A tryptophan with its backbone open to hydrogen bonding marks one end of this site on the Bacterial toxin 44 domain-containing protein from Pseudomonadota. A 69-residue minibinder lays two helices across the surface, meeting both helices and loops of the target. All structures and binding effects described here are computed, and none is measured.

Target sequence: MTKMVAVAGYIWGEMIKNAGSTVVASISTLLTSGGLTYPLNFYDACQLWKAQVGNRKPWDHKRHIKSTYGDWSTDATSGKSYGFDIWSNVHYGYVGRAAGFWTYVLKAGAGHAQLQAGTSPPGYWSRRFKRIGDADFLAAFDDPKDQAAIELGARLWDTYGKTLTVQQLIDAVRADAAALNTK

Starting binder: SEEEFIRLVKGKTSSMIPLGERYVAADAEWVKTGDREAFDKTKNQVFPEAFLLFVKNVSAAVLEVEARQ

Here is the predicted structure of the unmutated complex.
């Protein structure tokens, strides 16, 4: 079993468990109800989500994966190494879709979190943006490779839902390797 | 449908451009001055406004999709 397969198994178990969690059920209820109260319901759903994801929150898998599996996990089959952040971003997209957030909203949320973190070096954003378009505005503040991992997670939910197997996850990650944080 | 939602919400995101411009301008000023605290002050003003405006824009787009059914 290669290191990449081991970390995929770990995050797969987390994805299945957390997609069935009570907090995902609560978010789903908020997102599918409300009528005129929908703006408050969406706000509350976002707050519940933010309480689960991000640094030192219950679903902060980046810290665990980095400490347990290292910065890079080699796949002997492809010879490629996969960055630790791929798995947390796939989880984010998968569980976020299970909760009922559209992929557009999830991508924007990741960009908003990157904006809040403020961990980029000086000038990173001014060099990156020649002009700010109104399409995908918040998502543009997130790394494209992180966005690709989120999209992959979202597609895995849309395709398989709770029937997703660890082999299907591995196959999908291998298929998308060029867009992901790999070397 | 998500397609209708995306079209409507993208039509609303232009209201967020001034916030993005403030953030990018603060980043450029950080290069000139080295003043991380001034950058953080701008970031902390922009970040909550961007979130609330995003919530407003998404909610409006959802309600508009529902009203058209």
């Amino acid at each position: 079993m290669t290191k990449m397969v081991a970390v995929a198994g770990y995050i797969w178990g987390e994805m299945i468990k957390n997609a069935g969690s009570t907090v995902v059920a609560s978010i789903s209820t908020l997102l599918t109800s409300g009528g005129l109260t929908y703006p408050l319901n969406f706000y509350d759903a976002c707050q519940l989500w933010k309480a689960q994801v991000g640094n030192r929150k219950p679903w902060d898998h980046k810290r665990h994966i980095k400490s347990t599996y290292g910065d890079w996990s080699t796949d002997a089959t492809s010879g490629k190494s996969y960055g630790f952040d791929i798995w947390s971003n796939v989880h984010y997209g998968y569980v976020g879709r299970a909760a009922g957030f559209w992929t557009y909203v999830l991508k924007a949320g990741a960009g908003h979190a990157q904006l809040q973190a403020g961990t980029s070096p000086p000038g990173y954003w001014s060099r990156r943006f020649k002009r700010i378009g109104d399409a995908d505005f918040l998502a543009a503040f997130d790394d494209p490779k992180d966005q690709a991992a989120i999209e992959l997670g979202a597609r895995l939910w849309d395709t398989y839902g709770k029937t997703l197997t660890v082999q299907q996850l591995i196959d999908a990650v291998r298929a998308d390797a060029a867009a992901l944080n790999t070397k | 449908s998500e397609e209708e939602f995306i079209r409507l919400v993208k039509g609303k995101t232009s209201s967020m451009i001034p916030l993005g411009e403030r953030y990018v301008a603060a980043d450029a000023e950080w290069v000139k001055t080295g003043d991380r605290e001034a950058f953080d002050k701008t970031k902390n003003q922009v970040f909550p406004e961007a979130f609330l405006l995003f919530v407003k824009n998404v909610s409006a787009a959802v309600l508009e999709v529902e009203a058209r059914q």

Each mutant is made from, and compared with, the baseline, meaning the best design so far.

## Mutant 1: Y23F

Y23F, in the binder's first helix, leaves predicted binding about the same and is not kept. Either ring rests against target L115, W125 and F141, which suggests that the hydroxyl adds little here.

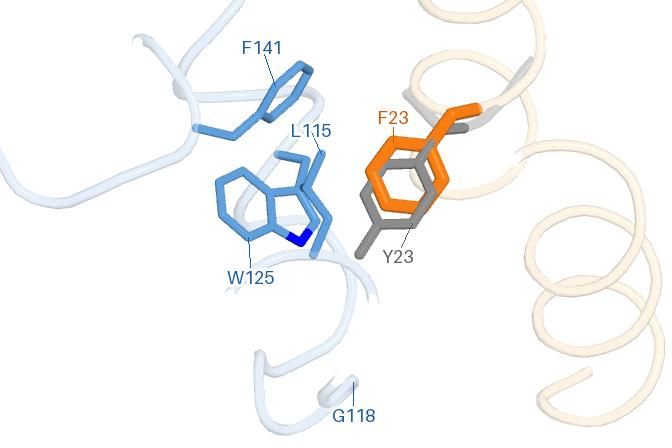
Y23F beside target L115, W125 and F141, with the old side chain gray, the new one orange and target residues blue. These views use one predicted model apiece and draw its polar contacts as dashes; the text follows the consensus of the predictions, so the two can differ.

## Mutant 2: E2Y+E21I+S59Y

E2Y+E21I+S59Y brings a large predicted loss. In the baseline, binder E2 touches target W102 and hydrogen-bonds to the T103 backbone, E21 grazes target I132, and S59 sits against target P39. The mutant cannot be placed reliably, so its contacts are unknown, and no single replacement can take the blame.

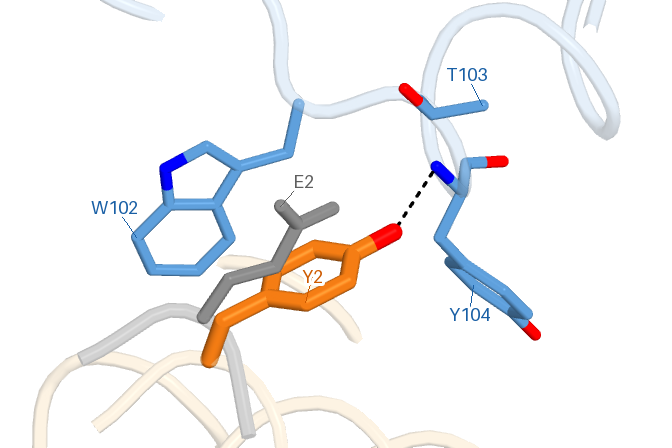
E2Y with target W102, T103 and Y104.

## Mutant 3: F5K

F5K, early in the first helix, comes out far ahead in the prediction and becomes the baseline. The phenylalanine touches target W102, Y104 and V105, whereas lysine meets only W102. However, binder I6 and V9 now also reach W102, and E2 forms a salt bridge with target R97, although binder F54 leaves target F42. The bulky ring may have kept its neighbours from settling against the target.

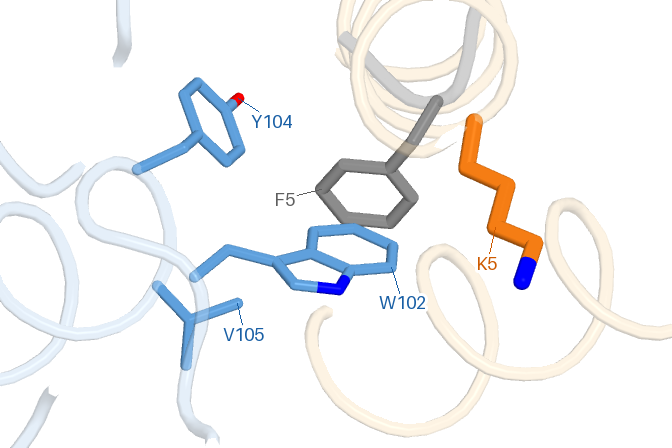
F5K near target W102, Y104 and V105.

## Mutant 4: K10R

With K10R, the prediction hardly moves, and the baseline stays. Both side chains lie against target Y104 and pair their positive charge with target D136. Arginine also reaches target A135, without evident benefit.

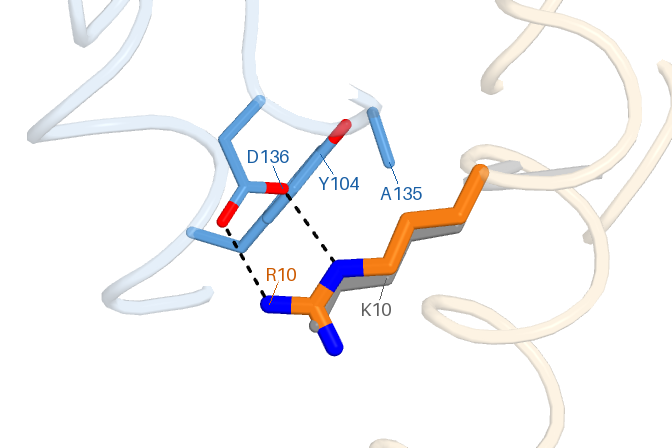
K10R alongside target Y104, A135 and D136.

## Mutant 5: I6V

I6V comes out level in the prediction and is set aside. Valine is one carbon smaller but still touches target W102 and Y104, so either branched aliphatic side chain seems to suit this aromatic patch.

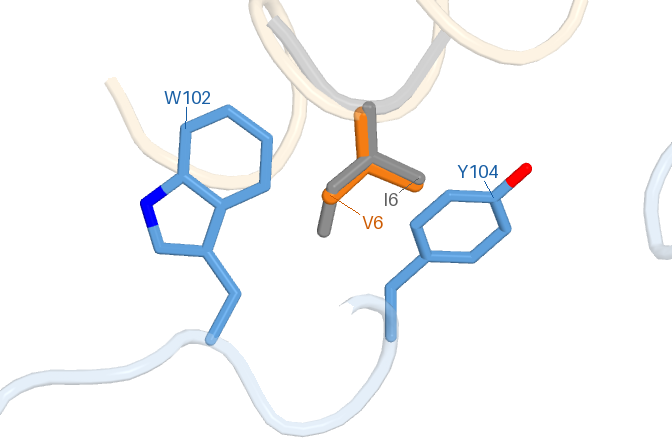
I6V with target W102 and Y104.

## Mutant 6: S59W

S59W, in the second helix, is predicted to bind far more weakly. Tryptophan keeps serine's contact with target P39 and adds Y38, but binder L63 loses P39, F51 loses target K50, and Y23 loses a hydrogen bond to the target L115 backbone. A large ring in this spot plausibly levers the binder out of position.

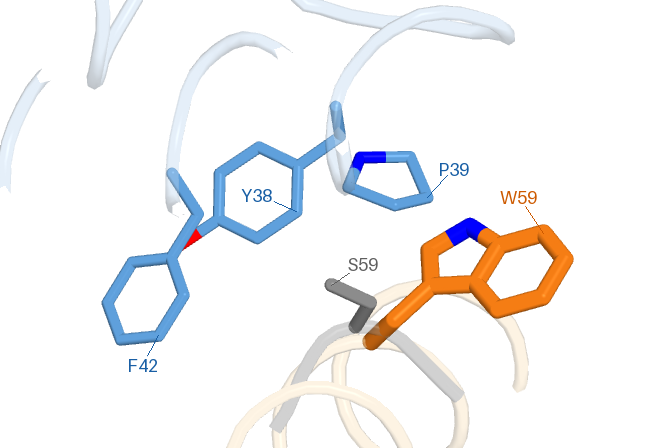
S59W next to target Y38, P39 and F42.

## Mutant 7: F47R

F47R, also in the second helix, falls far behind in the prediction. Phenylalanine lies against target H112 and Q116, and its backbone hydrogen-bonds to H112. Arginine touches target L115 and Q116 but loses both links to H112, while binder M16, Y23 and F51 each give up a contact. The long, charged chain appears to disturb the middle of the interface.

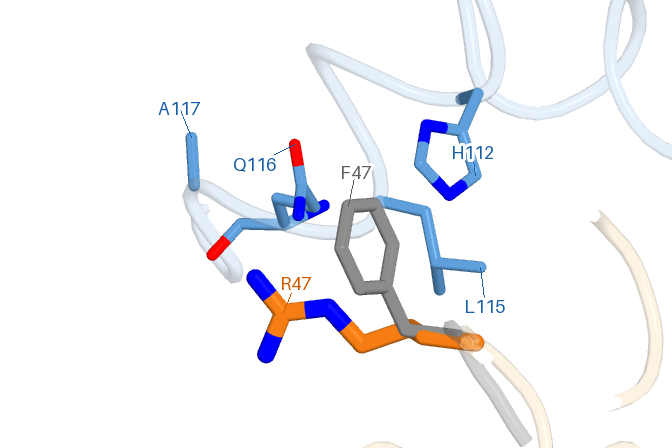
F47R among target H112, L115, Q116 and A117.

## Mutant 8: F47A

F47A yields a predicted gain and joins F5K in the baseline. Alanine no longer packs against target H112, yet it keeps its backbone hydrogen bond to that residue and its contact with target Q116. Together with the arginine result, this suggests that preserving the hydrogen bond matters more than side-chain bulk, and that a methyl group fits more comfortably.

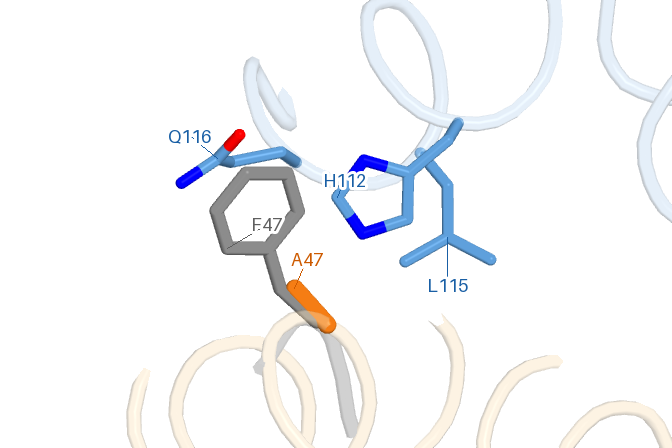
F47A beside target H112, L115 and Q116.

## Mutant 9: K43R

Predicted binding is essentially unchanged by K43R, so the baseline keeps lysine. From the second helix, either residue hydrogen-bonds to the target Q116 backbone and touches G118. A new hydrogen bond between binder Y23 and target W125 brings no clear advantage.

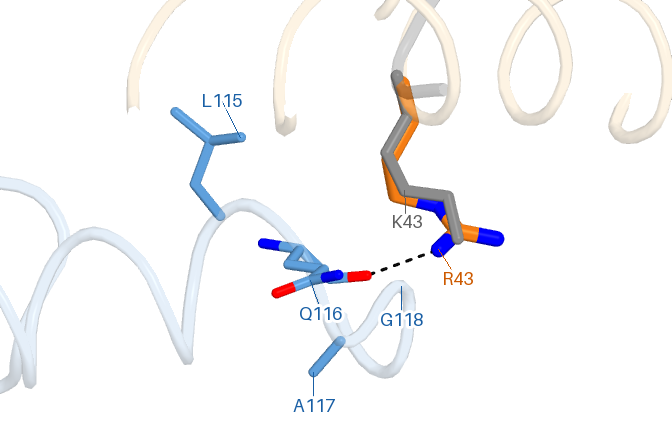
K43R along target L115, Q116, A117 and G118.

## Mutant 10: T13E

T13E, in the first helix, ties with the baseline in the prediction and is not adopted. Threonine rests against target F137, while glutamate hydrogen-bonds to target Y104 and the backbone of D136 and F137. It also brings its negative charge close to that of D136, and repulsion may offset the new bonds.

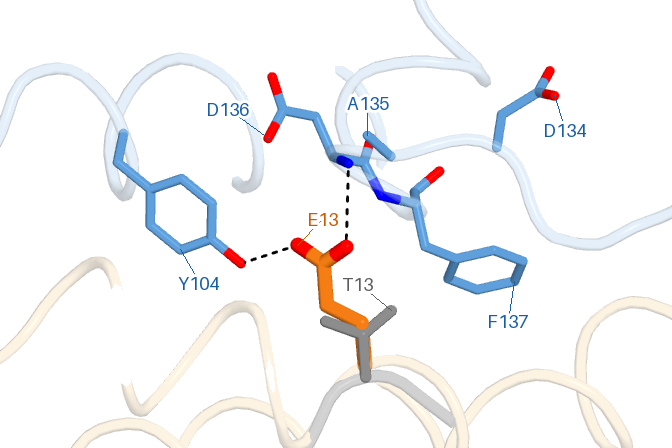
T13E with target Y104, D136 and F137.

## Mutant 11: K5I

K5I makes no appreciable predicted difference, and lysine stays. Isoleucine likewise touches only target W102, while the salt bridge between binder E2 and target R97 disappears. The earlier gain from F5K therefore probably owes more to removing the ring than to adding a charge or that bridge.

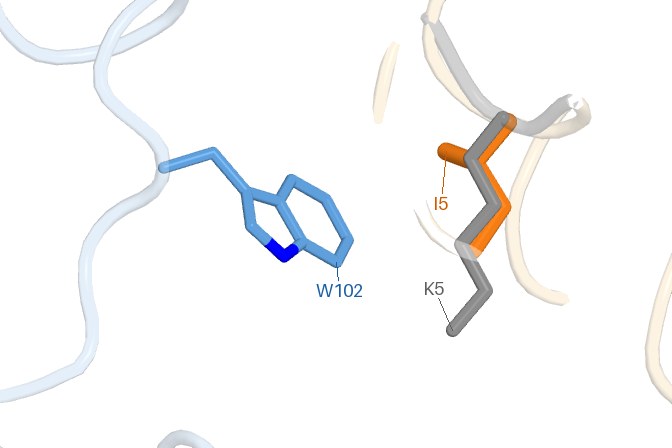
K5I beside target W102.

## Mutant 12: D27P

D27P, late in the first helix, produces a large predicted loss. Aspartate hydrogen-bonds to the target backbone at G123, Y124, W125 and S126, and to the S126 side chain, as carboxylates often do at the start of a helix. Proline cannot supply those bonds and tends to distort its own helix. Either effect could be responsible, since the mutant has no dependable modelled placement.

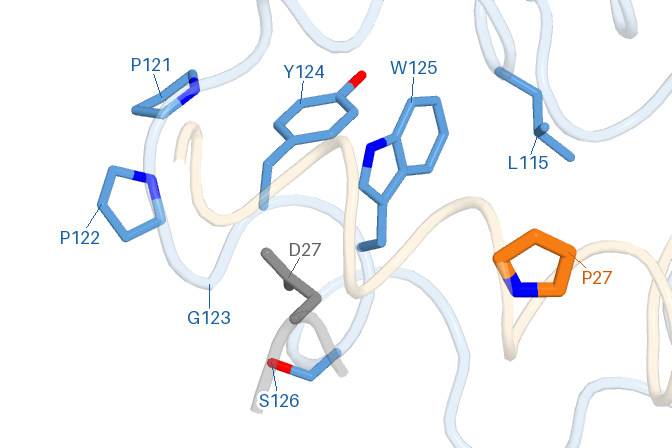
D27P, overlaid on the earlier design's pose, with target G123, Y124, W125 and S126.

## Mutant 13: I6Y

The prediction puts I6Y far behind the baseline. Isoleucine touches both target W102 and Y104, but tyrosine keeps only Y104, and binder K10 loses its own contact with that residue. The ring seems to fit poorly where a compact side chain spans both aromatics.

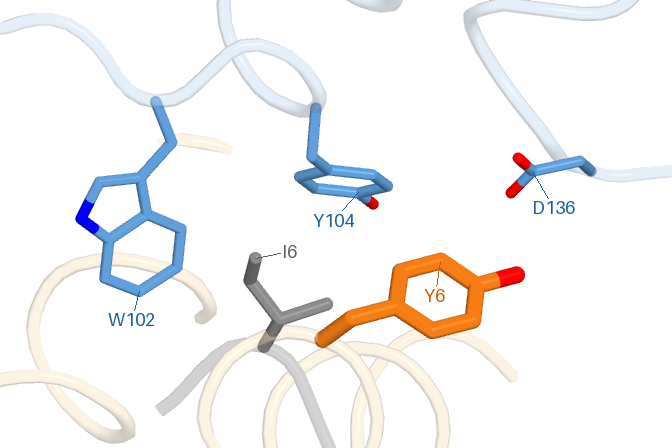
I6Y near target W102, Y104 and D136.

## Mutant 14: K10R+T13E+K43R

K10R+T13E+K43R is predicted to bind more tightly, and all three replacements enter the baseline. Binder R10 makes a salt bridge to target D136 that K10 lacks in the preceding baseline. E13 again bonds to target Y104 and the backbone of D136 and F137, while R43 keeps lysine's contacts with target Q116 and G118.

Each replacement is about neutral alone, though K10R was tried before F47A. Perhaps R10 eases the repulsion between binder E13 and target D136, but this mutant cannot separate the contributions.

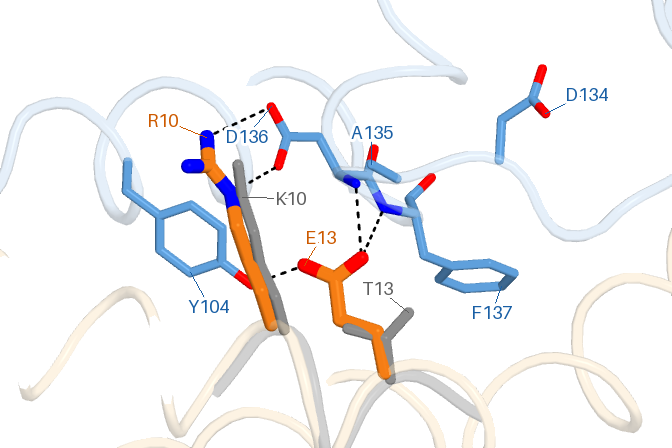
T13E and K10R with target Y104, D136 and F137.

## Mutant 15: W30M

W30M, near the end of the first helix, is neutral in the prediction and is not carried forward. Tryptophan covers target P121 and P122, and methionine only P122. The full ring may be dispensable, or new contacts from binder R43 and F54 may compensate.

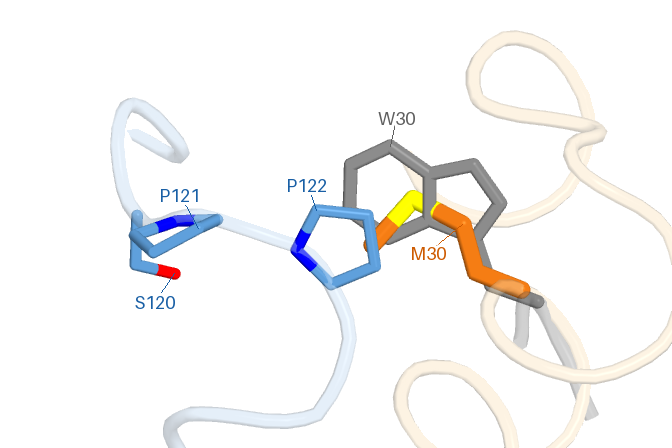
W30M next to target S120, P121 and P122.

## Mutant 16: I6F+V9D+V62K

A large predicted loss follows I6F+V9D+V62K. Binder I6 and V9 each touch target W102 and Y104, but F6 keeps only W102 and D9 makes no lasting contact. K62 retains valine's contacts with target Y38 and W102. Added bulk and charge around these aromatics are both plausible causes, and the replacements cannot be judged separately.

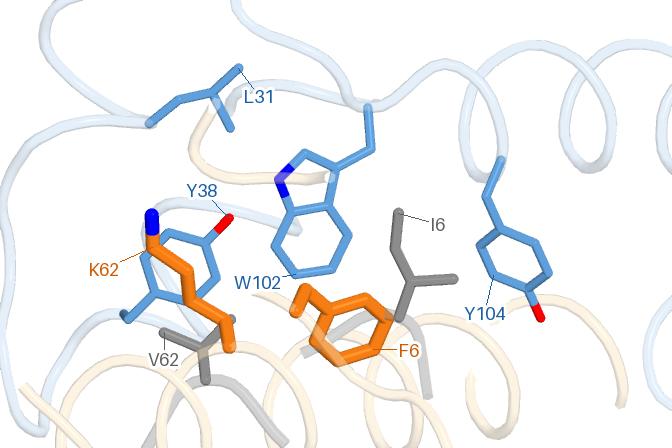
V62K and I6F with target Y38, W102 and Y104.

## Mutant 17: F54L

F54L, in the second helix, roughly matches the baseline in predicted binding, so phenylalanine remains. Leucine holds on to target A108 and L138 and gives up Y104 and V105, hinting that the smaller hydrophobic contact is enough.

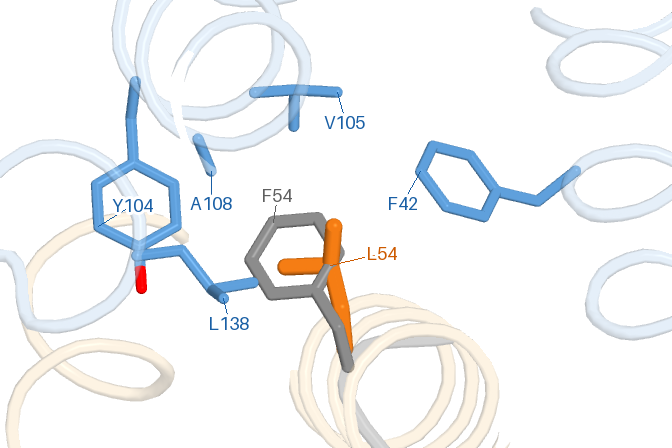
F54L among target Y104, V105, A108 and L138.

## Mutant 18: I6R

I6R is predicted to bind much more weakly. Arginine keeps target Y104 and gains a salt bridge with target D136, but it leaves W102, and binder E2 loses its bridge to target R97. As with tyrosine, failing to span both aromatics appears costly, even with a new charge pair.

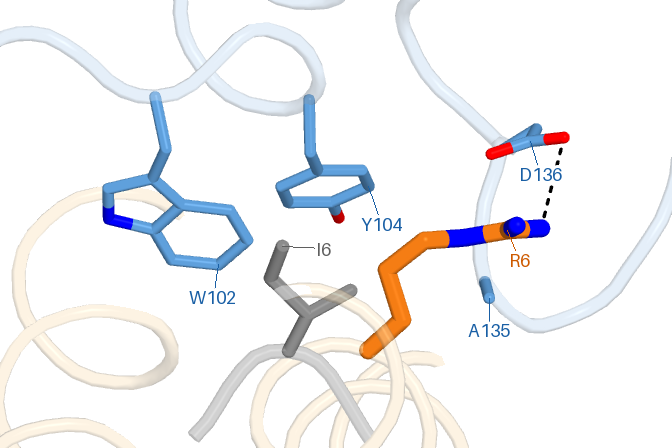
I6R with target W102, Y104 and D136.

## What this target wants

The best design is mutant 14, which carries F5K+K10R+T13E+K43R+F47A. It comes out far ahead of the start in the prediction, with a confidently modelled interface.

Final binder: SEEEKIRLVRGKESSMIPLGERYVAADAEWVKTGDREAFDKTRNQVAPEAFLLFVKNVSAAVLEVEARQ

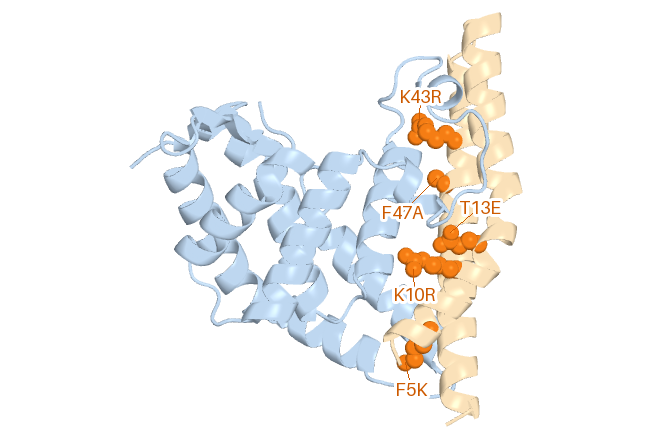
The final complex, with the target pale blue, the binder pale orange and side chains that differ from the start as orange spheres.

Around target W102 and Y104, the predictions favor isoleucine or valine at binder position 6, and lysine or isoleucine over phenylalanine at 5. They favor keeping aspartate at 27 to meet the backbone around target W125, and alanine at 47 with its backbone bonded to target H112. Arginines at 10 and 43 with glutamate at 13 are favored as a set.

Hydrophobic contact allows some latitude: tyrosine or phenylalanine at binder position 23, tryptophan or methionine at 30, and phenylalanine or leucine at 54. Binder V9, F51, V55, V58 and V62 also supply modelled packing, though none is varied alone.

The predictions argue against tyrosine or arginine at 6, proline at 27, arginine at 47 and tryptophan in place of the small serine at 59. At these positions, they favor a side chain that fits its space and leaves its neighbours' contacts intact.